User: What is the starting design, and how does it sit on its target?

Reply: It is a 93-residue minibinder against the RNA polymerase sigma factor SigS from Eubacteriales, possibly just one domain of that protein.

Target sequence: MDNILQLYNEIYDEYYKKVFAFFRRDFSYEDSEDLVQQVFMRLWQWLANTYAVKNKKSLIFSIARNVRTDMYRKNMLKFECNELIEELDLCDNSDFTRIAEYKMLISKLSDKERYLLLLSYEGYDSNEIANKLNLNPSTVRTRLQRIRKKIR

Starting binder: SKKEWKESVEEVRENAEERLGALAARKKAIEERGAEEEDEEELEAIKDEALELNDESDDLVDELIMDSSDDEESEELIENLEQDIKEFTAAAL

All structures and binding changes here are computer predictions, not laboratory measurements. The binder's acidic second helix lies across a basic surface. At one end, binder Glu44, Asp48 and Asp55 pair with target Arg146, Lys149 and Arg143. At the other, binder Asp58 and Asp62 meet target Arg25, while Ile65 and Met66 cover a patch including target Ala21, Phe22 and Phe61. The third helix and the tail add contacts alongside.

User: What happens with p.Glu44Asp and p.Asn54Val, both in the second helix?

Reply: The mutant ranks about the same, so the starting design stays. The shorter Asp44 keeps the salt bridges to target Arg146 and Lys149. Val54 cannot hydrogen-bond to target Arg143 as Asn54 does, but new contacts elsewhere, including binder Glu40 with target Lys149, may compensate.

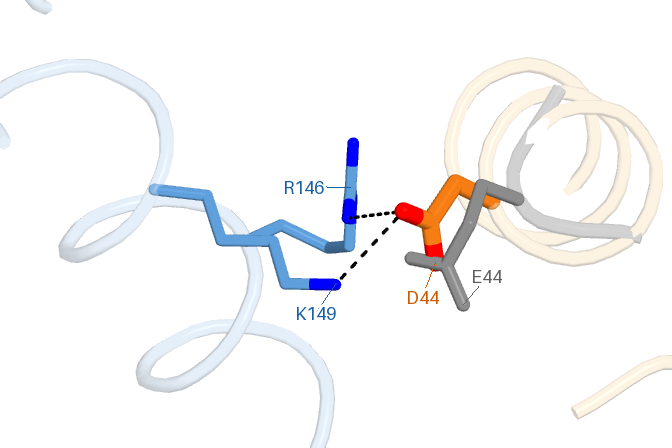
Binder p.Glu44Asp beside target Arg146 and Lys149, with the old side chain gray, the new one orange and target residues blue. The close-ups each come from a single predicted structure, whose polar contacts are dashed; the text follows the consensus of the predictions, so the two can differ.

User: And p.Glu44Met with p.Asp62Asn?

Reply: This is a far poorer predicted binder, with no reliable placement on the target. Each mutation removes a negative charge: Glu44 pairs with target Arg146 and Lys149, and Asp62 with target Arg25 and Arg68. Either loss could be responsible.

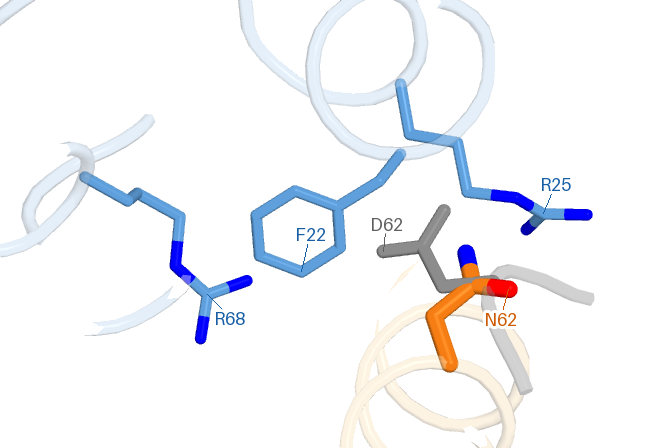
Binder p.Asp62Asn with target Phe22, Arg25 and Arg68.

User: Suppose p.Asp62Asn comes with p.Asn54Asp instead?

Reply: It ranks far lower, again without a settled position. Asp54 could in principle pair with target Arg143, whereas Asn62 keeps aspartate's shape but cannot form salt bridges. Suspicion falls on the shared mutation at 62, though it is never tested alone.

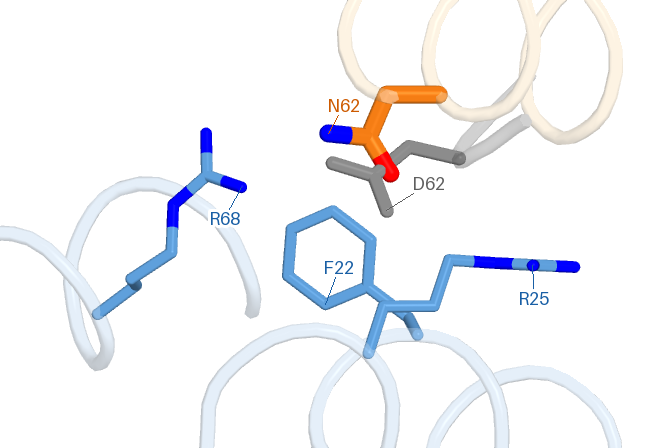
Target Phe22, Arg25 and Arg68 around binder p.Asp62Asn.

User: How about p.Asp62Ser and, in the third helix, p.Lys86Pro?

Reply: The pair makes a much poorer predicted binder whose docking is uncertain. Serine is short and neutral, an unlikely substitute beside the target's arginines. Proline gives up Lys86's hydrogen bonds to target Asn134 and may also kink the helix.

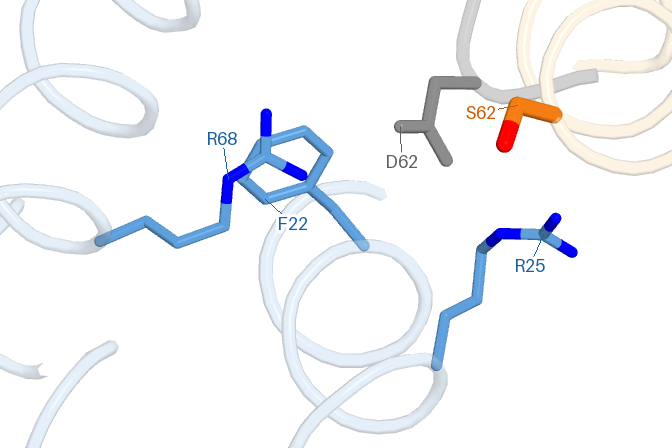
Binder p.Asp62Ser, overlaid on the earlier pose, near target Phe22, Arg25 and Arg68.

User: What do p.Val61Gln and p.Leu93Gln do?

Reply: They rank far lower, and the complex is not predicted with confidence. Val61 rests against target Arg25, and Leu93, the binder's last residue, against target Thr139 and Thr142. Polar glutamine probably fills one or both nonpolar contacts poorly.

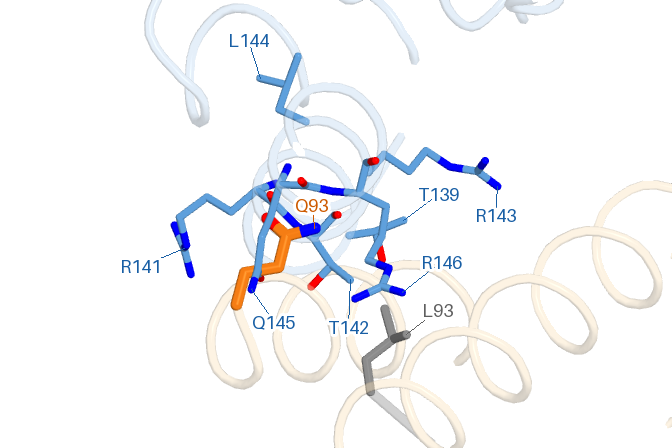
Binder p.Leu93Gln, overlaid on the earlier pose, near target Thr139, Thr142 and Arg143.

User: What if p.Leu93Gln joins p.Glu44Trp, p.Asp48Glu and p.Met66Leu?

Reply: That mutant also ranks far lower and has no dependable pose. Tryptophan replaces an acid facing target Arg146 and Lys149, Glu48 lengthens another partner of Arg146, and branched leucine replaces flexible methionine against target Phe22, Lys57 and Phe61. With the tail altered too, no single cause stands out.

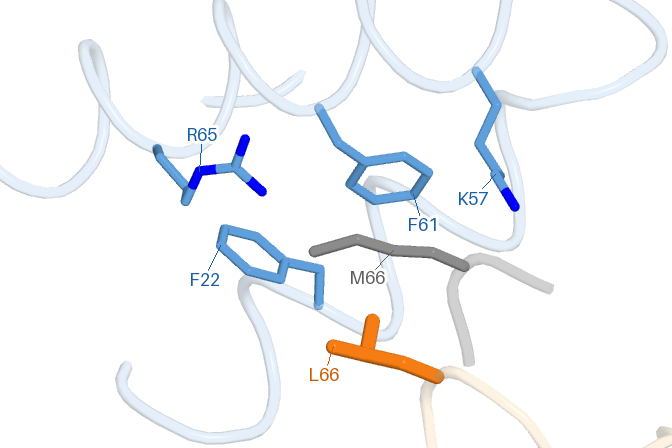
Binder p.Met66Leu, overlaid on the earlier pose, with target Phe22, Lys57, Phe61 and Arg65.

User: And p.Glu44Val with p.Asp48Val?

Reply: The result is a far poorer predicted binder with no clear docking site. These acids sit a helical turn apart, and both pair with target Arg146. Valines would leave that charge without either partner, and they also favor helices less than glutamate does.

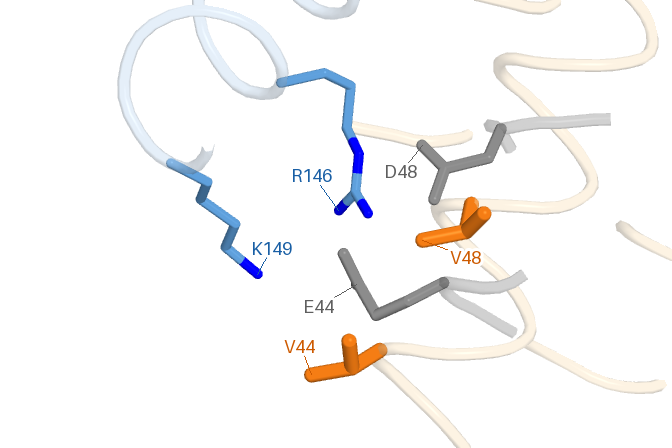
Binder p.Glu44Val and p.Asp48Val, overlaid on the earlier pose, facing target Arg146 and Lys149.

User: How does p.Asp62Ile fare with p.Ile65Gln?

Reply: It ranks far lower, and its placement is unresolved. Position 62 loses its charge, while position 65, which lies against target Lys18, Ala21 and Arg25, turns polar. Both plausibly mismatch their surroundings.

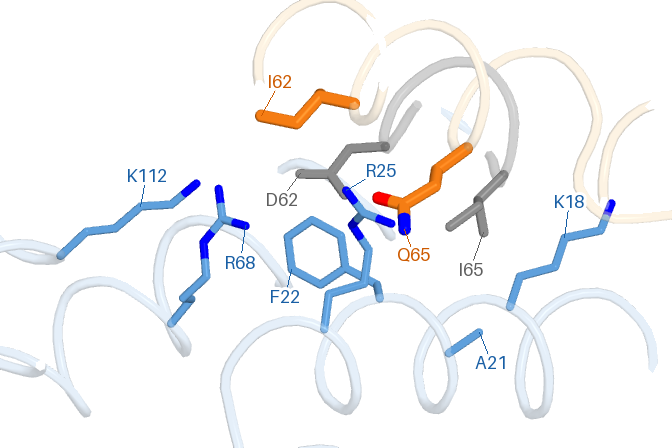
Binder p.Asp62Ile and p.Ile65Gln, overlaid on the earlier pose, near target Lys18, Ala21, Phe22, Arg25 and Arg68.

User: What about p.Asp62Glu with p.Asp70Ser, in the loop after the second helix?

Reply: This is a far better predicted binder and becomes the best design so far. Glu62 keeps the contact with target Phe22 and the salt bridge to Arg68, although it loses the one to Arg25 and approaches the like-charged Asp26. Where Asp70 only grazes the target, Ser70 hydrogen-bonds to Lys18 and the backbone of Glu14. Removing an acid near target Glu14 may help, but the two mutations cannot be credited separately.

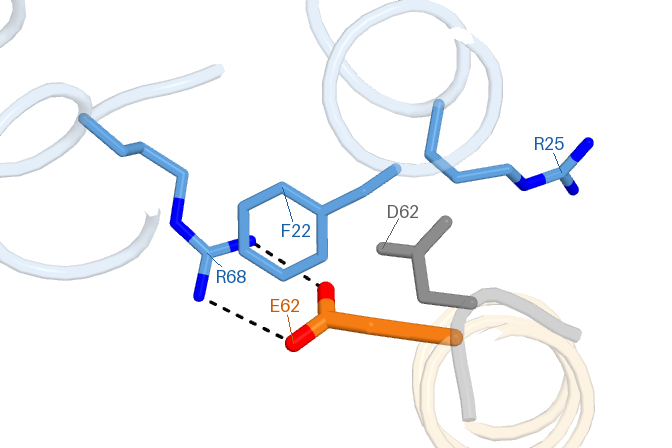
Binder p.Asp62Glu with target Phe22, Arg25 and Arg68.

User: From that design, what follows from p.Glu44Asp, p.Asp58Ala, p.Glu62Asp and p.Ser70Asn?

Reply: The mutant ranks far below it. Asp44 keeps its salt bridges and Asp62 regains target Arg25, but Ala58 gives up those to target Arg25 and Lys112. Asn70 holds the backbone of target Glu14 but lets go of Lys18, and binder Glu82 also loses its pairing with Arg25. Any of these losses could contribute.

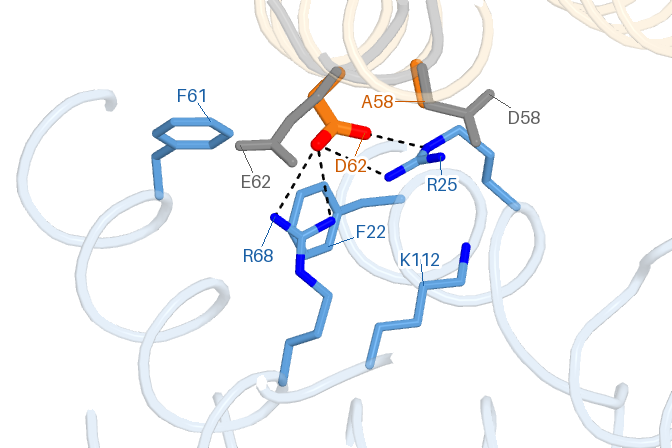
Binder p.Glu62Asp and p.Asp58Ala with target Phe22, Arg25, Phe61, Arg68 and Lys112.

User: And p.Glu62Trp, p.Ile65Asp, p.Ser68Tyr and p.Glu82Lys together?

Reply: They give a far poorer predicted binder that finds no convincing position. Tryptophan removes the acid facing target Arg68, and aspartate puts a charge on a nonpolar contact. Tyrosine adds bulk where the loop hydrogen-bonds to target Lys18, and Lys82 would be expected to repel target Arg25. Their effects cannot be separated.

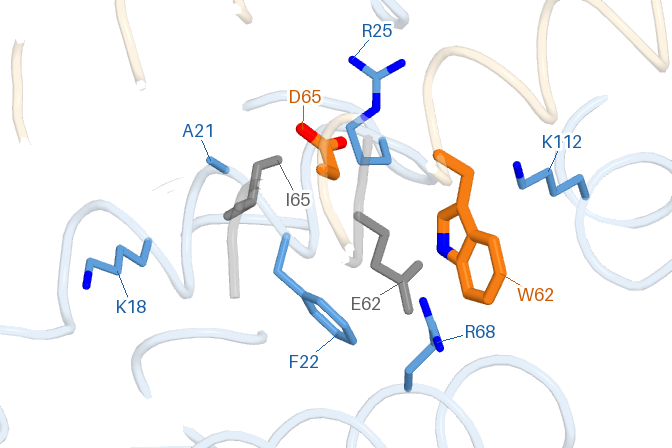
Binder p.Glu62Trp and p.Ile65Asp, overlaid on the earlier pose, near target Lys18, Ala21, Phe22, Arg25 and Arg68.

User: What about just p.Glu62Asp and p.Ser70Asn?

Reply: These two suffice to rank far lower than the best design so far. Asp62 again pairs with target Arg25 and Arg68, while Asn70 lacks serine's hydrogen bond to target Lys18. So a large drop needs no change at 58. Glutamate's reach, serine's small hydroxyl or both seem to matter, and an extra salt bridge is no guarantee of improvement.

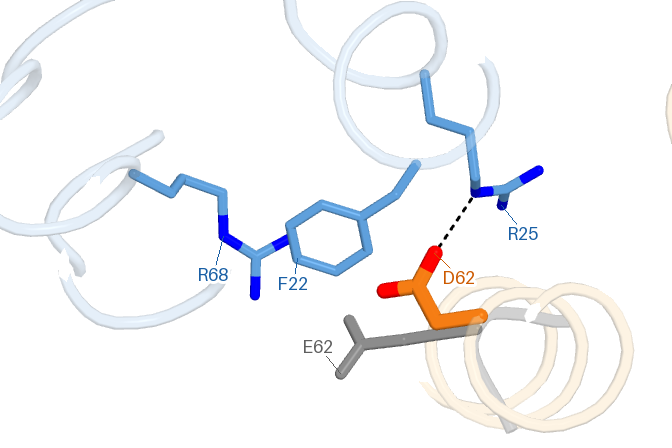
Binder p.Glu62Asp beside target Phe22, Arg25 and Arg68.

User: How do p.Lys47Pro, p.Leu51Gly, p.Ser70Asp and p.Lys86Leu turn out?

Reply: The mutant is a much poorer predicted binder, and its pose is unreliable. Lys47 and Leu51 both touch target Thr142, and proline and glycine there probably destabilize the second helix. Asp70 returns an acid near target Glu14, and leucine cannot make Lys86's hydrogen bond to target Asn134.

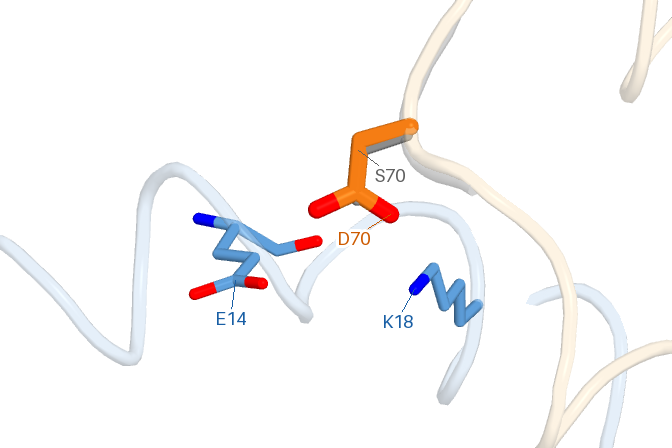
Binder p.Ser70Asp, overlaid on the earlier pose, with target Glu14 and Lys18.

User: What about p.Glu44Asp with p.Glu82Thr, in the third helix?

Reply: It ranks higher, and both mutations carry forward. Asp44 keeps the salt bridges to target Arg146 and Lys149 and now also nestles against Arg146. Thr82 stays against target Arg25, trading a salt bridge for a hydrogen bond. Asp44 brings no gain in its earlier combinations, which hints at Thr82 without isolating it.

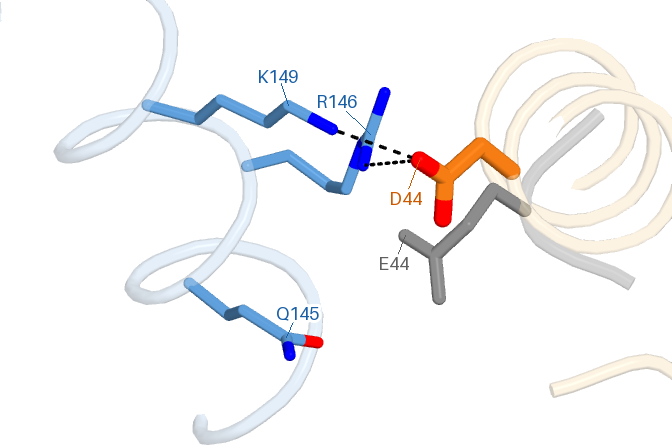
Binder p.Glu44Asp with target Gln145, Arg146 and Lys149.

User: And adding p.Asn54Glu, p.Asp55Arg, p.Glu56Gln and p.Glu75Gln?

Reply: This is a better predicted binder, making it the best design so far. Glu54 turns a hydrogen bond with target Arg143 into a salt bridge, apparently taking over from Asp55, whose replacement makes no lasting contact. Position 56 has no steady target contact before or after. Gln75, in the third helix, gives up a salt bridge to target Lys17. Elsewhere, binder Glu62 gains target Arg65, Ile65 reaches Phe22 and Leu51 reaches Arg146, so the benefit may be indirect.

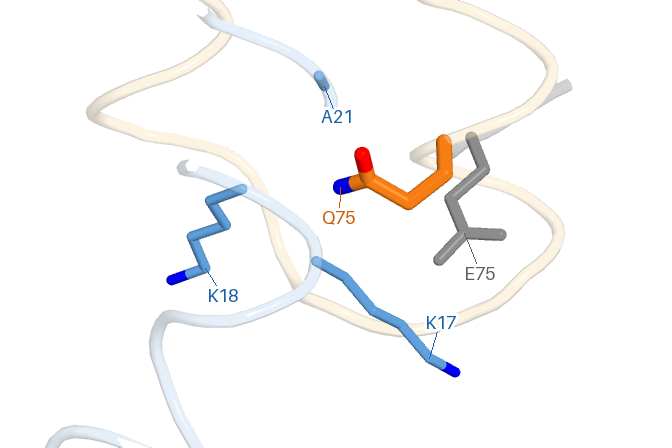
Binder p.Glu75Gln near target Lys17, Lys18 and Ala21.

User: What do p.Asp48Asn and p.Lys86Ala do to that design?

Reply: They send it far lower in rank, with no trustworthy placement. Asn48 lacks the charge that pairs with target Arg146, and alanine cannot reach the backbones of target Arg25 and Asn134 as Lys86 does. Either could explain the drop.

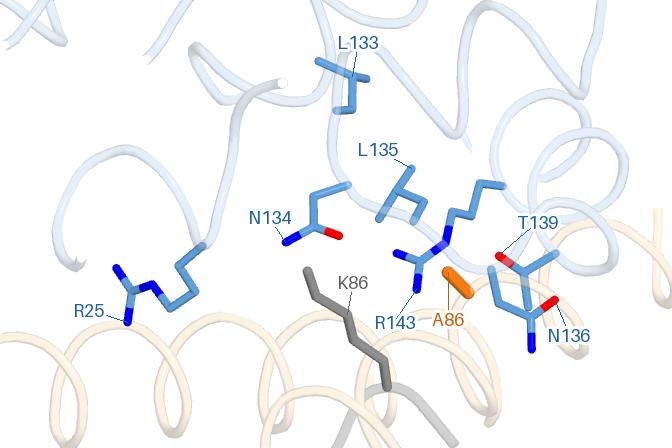
Binder p.Lys86Ala, overlaid on the earlier pose, near target Arg25, Asn134 and Asn136.

User: Which design is best overall?

Reply: The one carrying p.Glu44Asp, p.Asn54Glu, p.Asp55Arg, p.Glu56Gln, p.Asp62Glu, p.Asp70Ser, p.Glu75Gln and p.Glu82Thr. It ranks far above the start, and its interface is confidently predicted.

Final binder: SKKEWKESVEEVRENAEERLGALAARKKAIEERGAEEEDEEELDAIKDEALELERQSDDLVEELIMDSSSDEESQELIENLTQDIKEFTAAAL

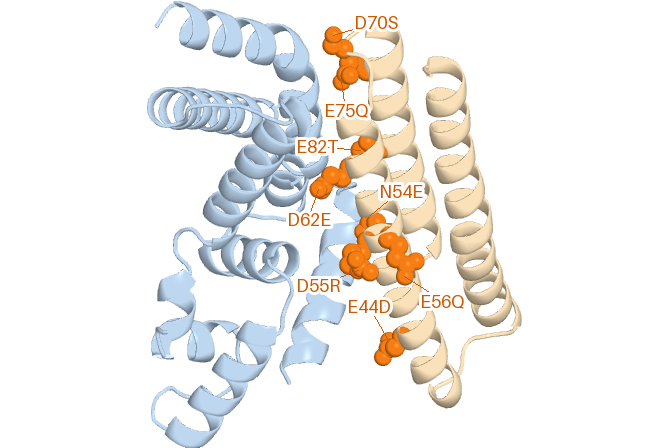
The whole final complex, with the target pale blue, the binder pale orange and side chains that differ from the start as orange spheres.

User: So what does this target want from a binder?

Reply: The predictions favor an intact helix with well-placed acids. Binder Glu40, Asp44 and Asp48 serve target Arg146 and Lys149, Glu54 serves Arg143, Asp58 serves Lys112, and Glu62 sits among Arg25, Arg65 and Arg68. They also favor nonpolar side chains at binder positions 51, 61, 65, 66 and 93, and a lysine at 86 reaching the target's backbone. Serine at 70 is favored together with Glu62, though its hydrogen bonds do not persist in the final model.

Not every acid is needed, since those at 55, 56, 75 and 82 are replaced in higher-ranking mutants. The predictions argue against removing the charge at 44, 48 or 62, making the nonpolar contacts polar, replacing Lys86, or putting proline or glycine in the helices. Because every mutant combines mutations, each of these preferences is an inference.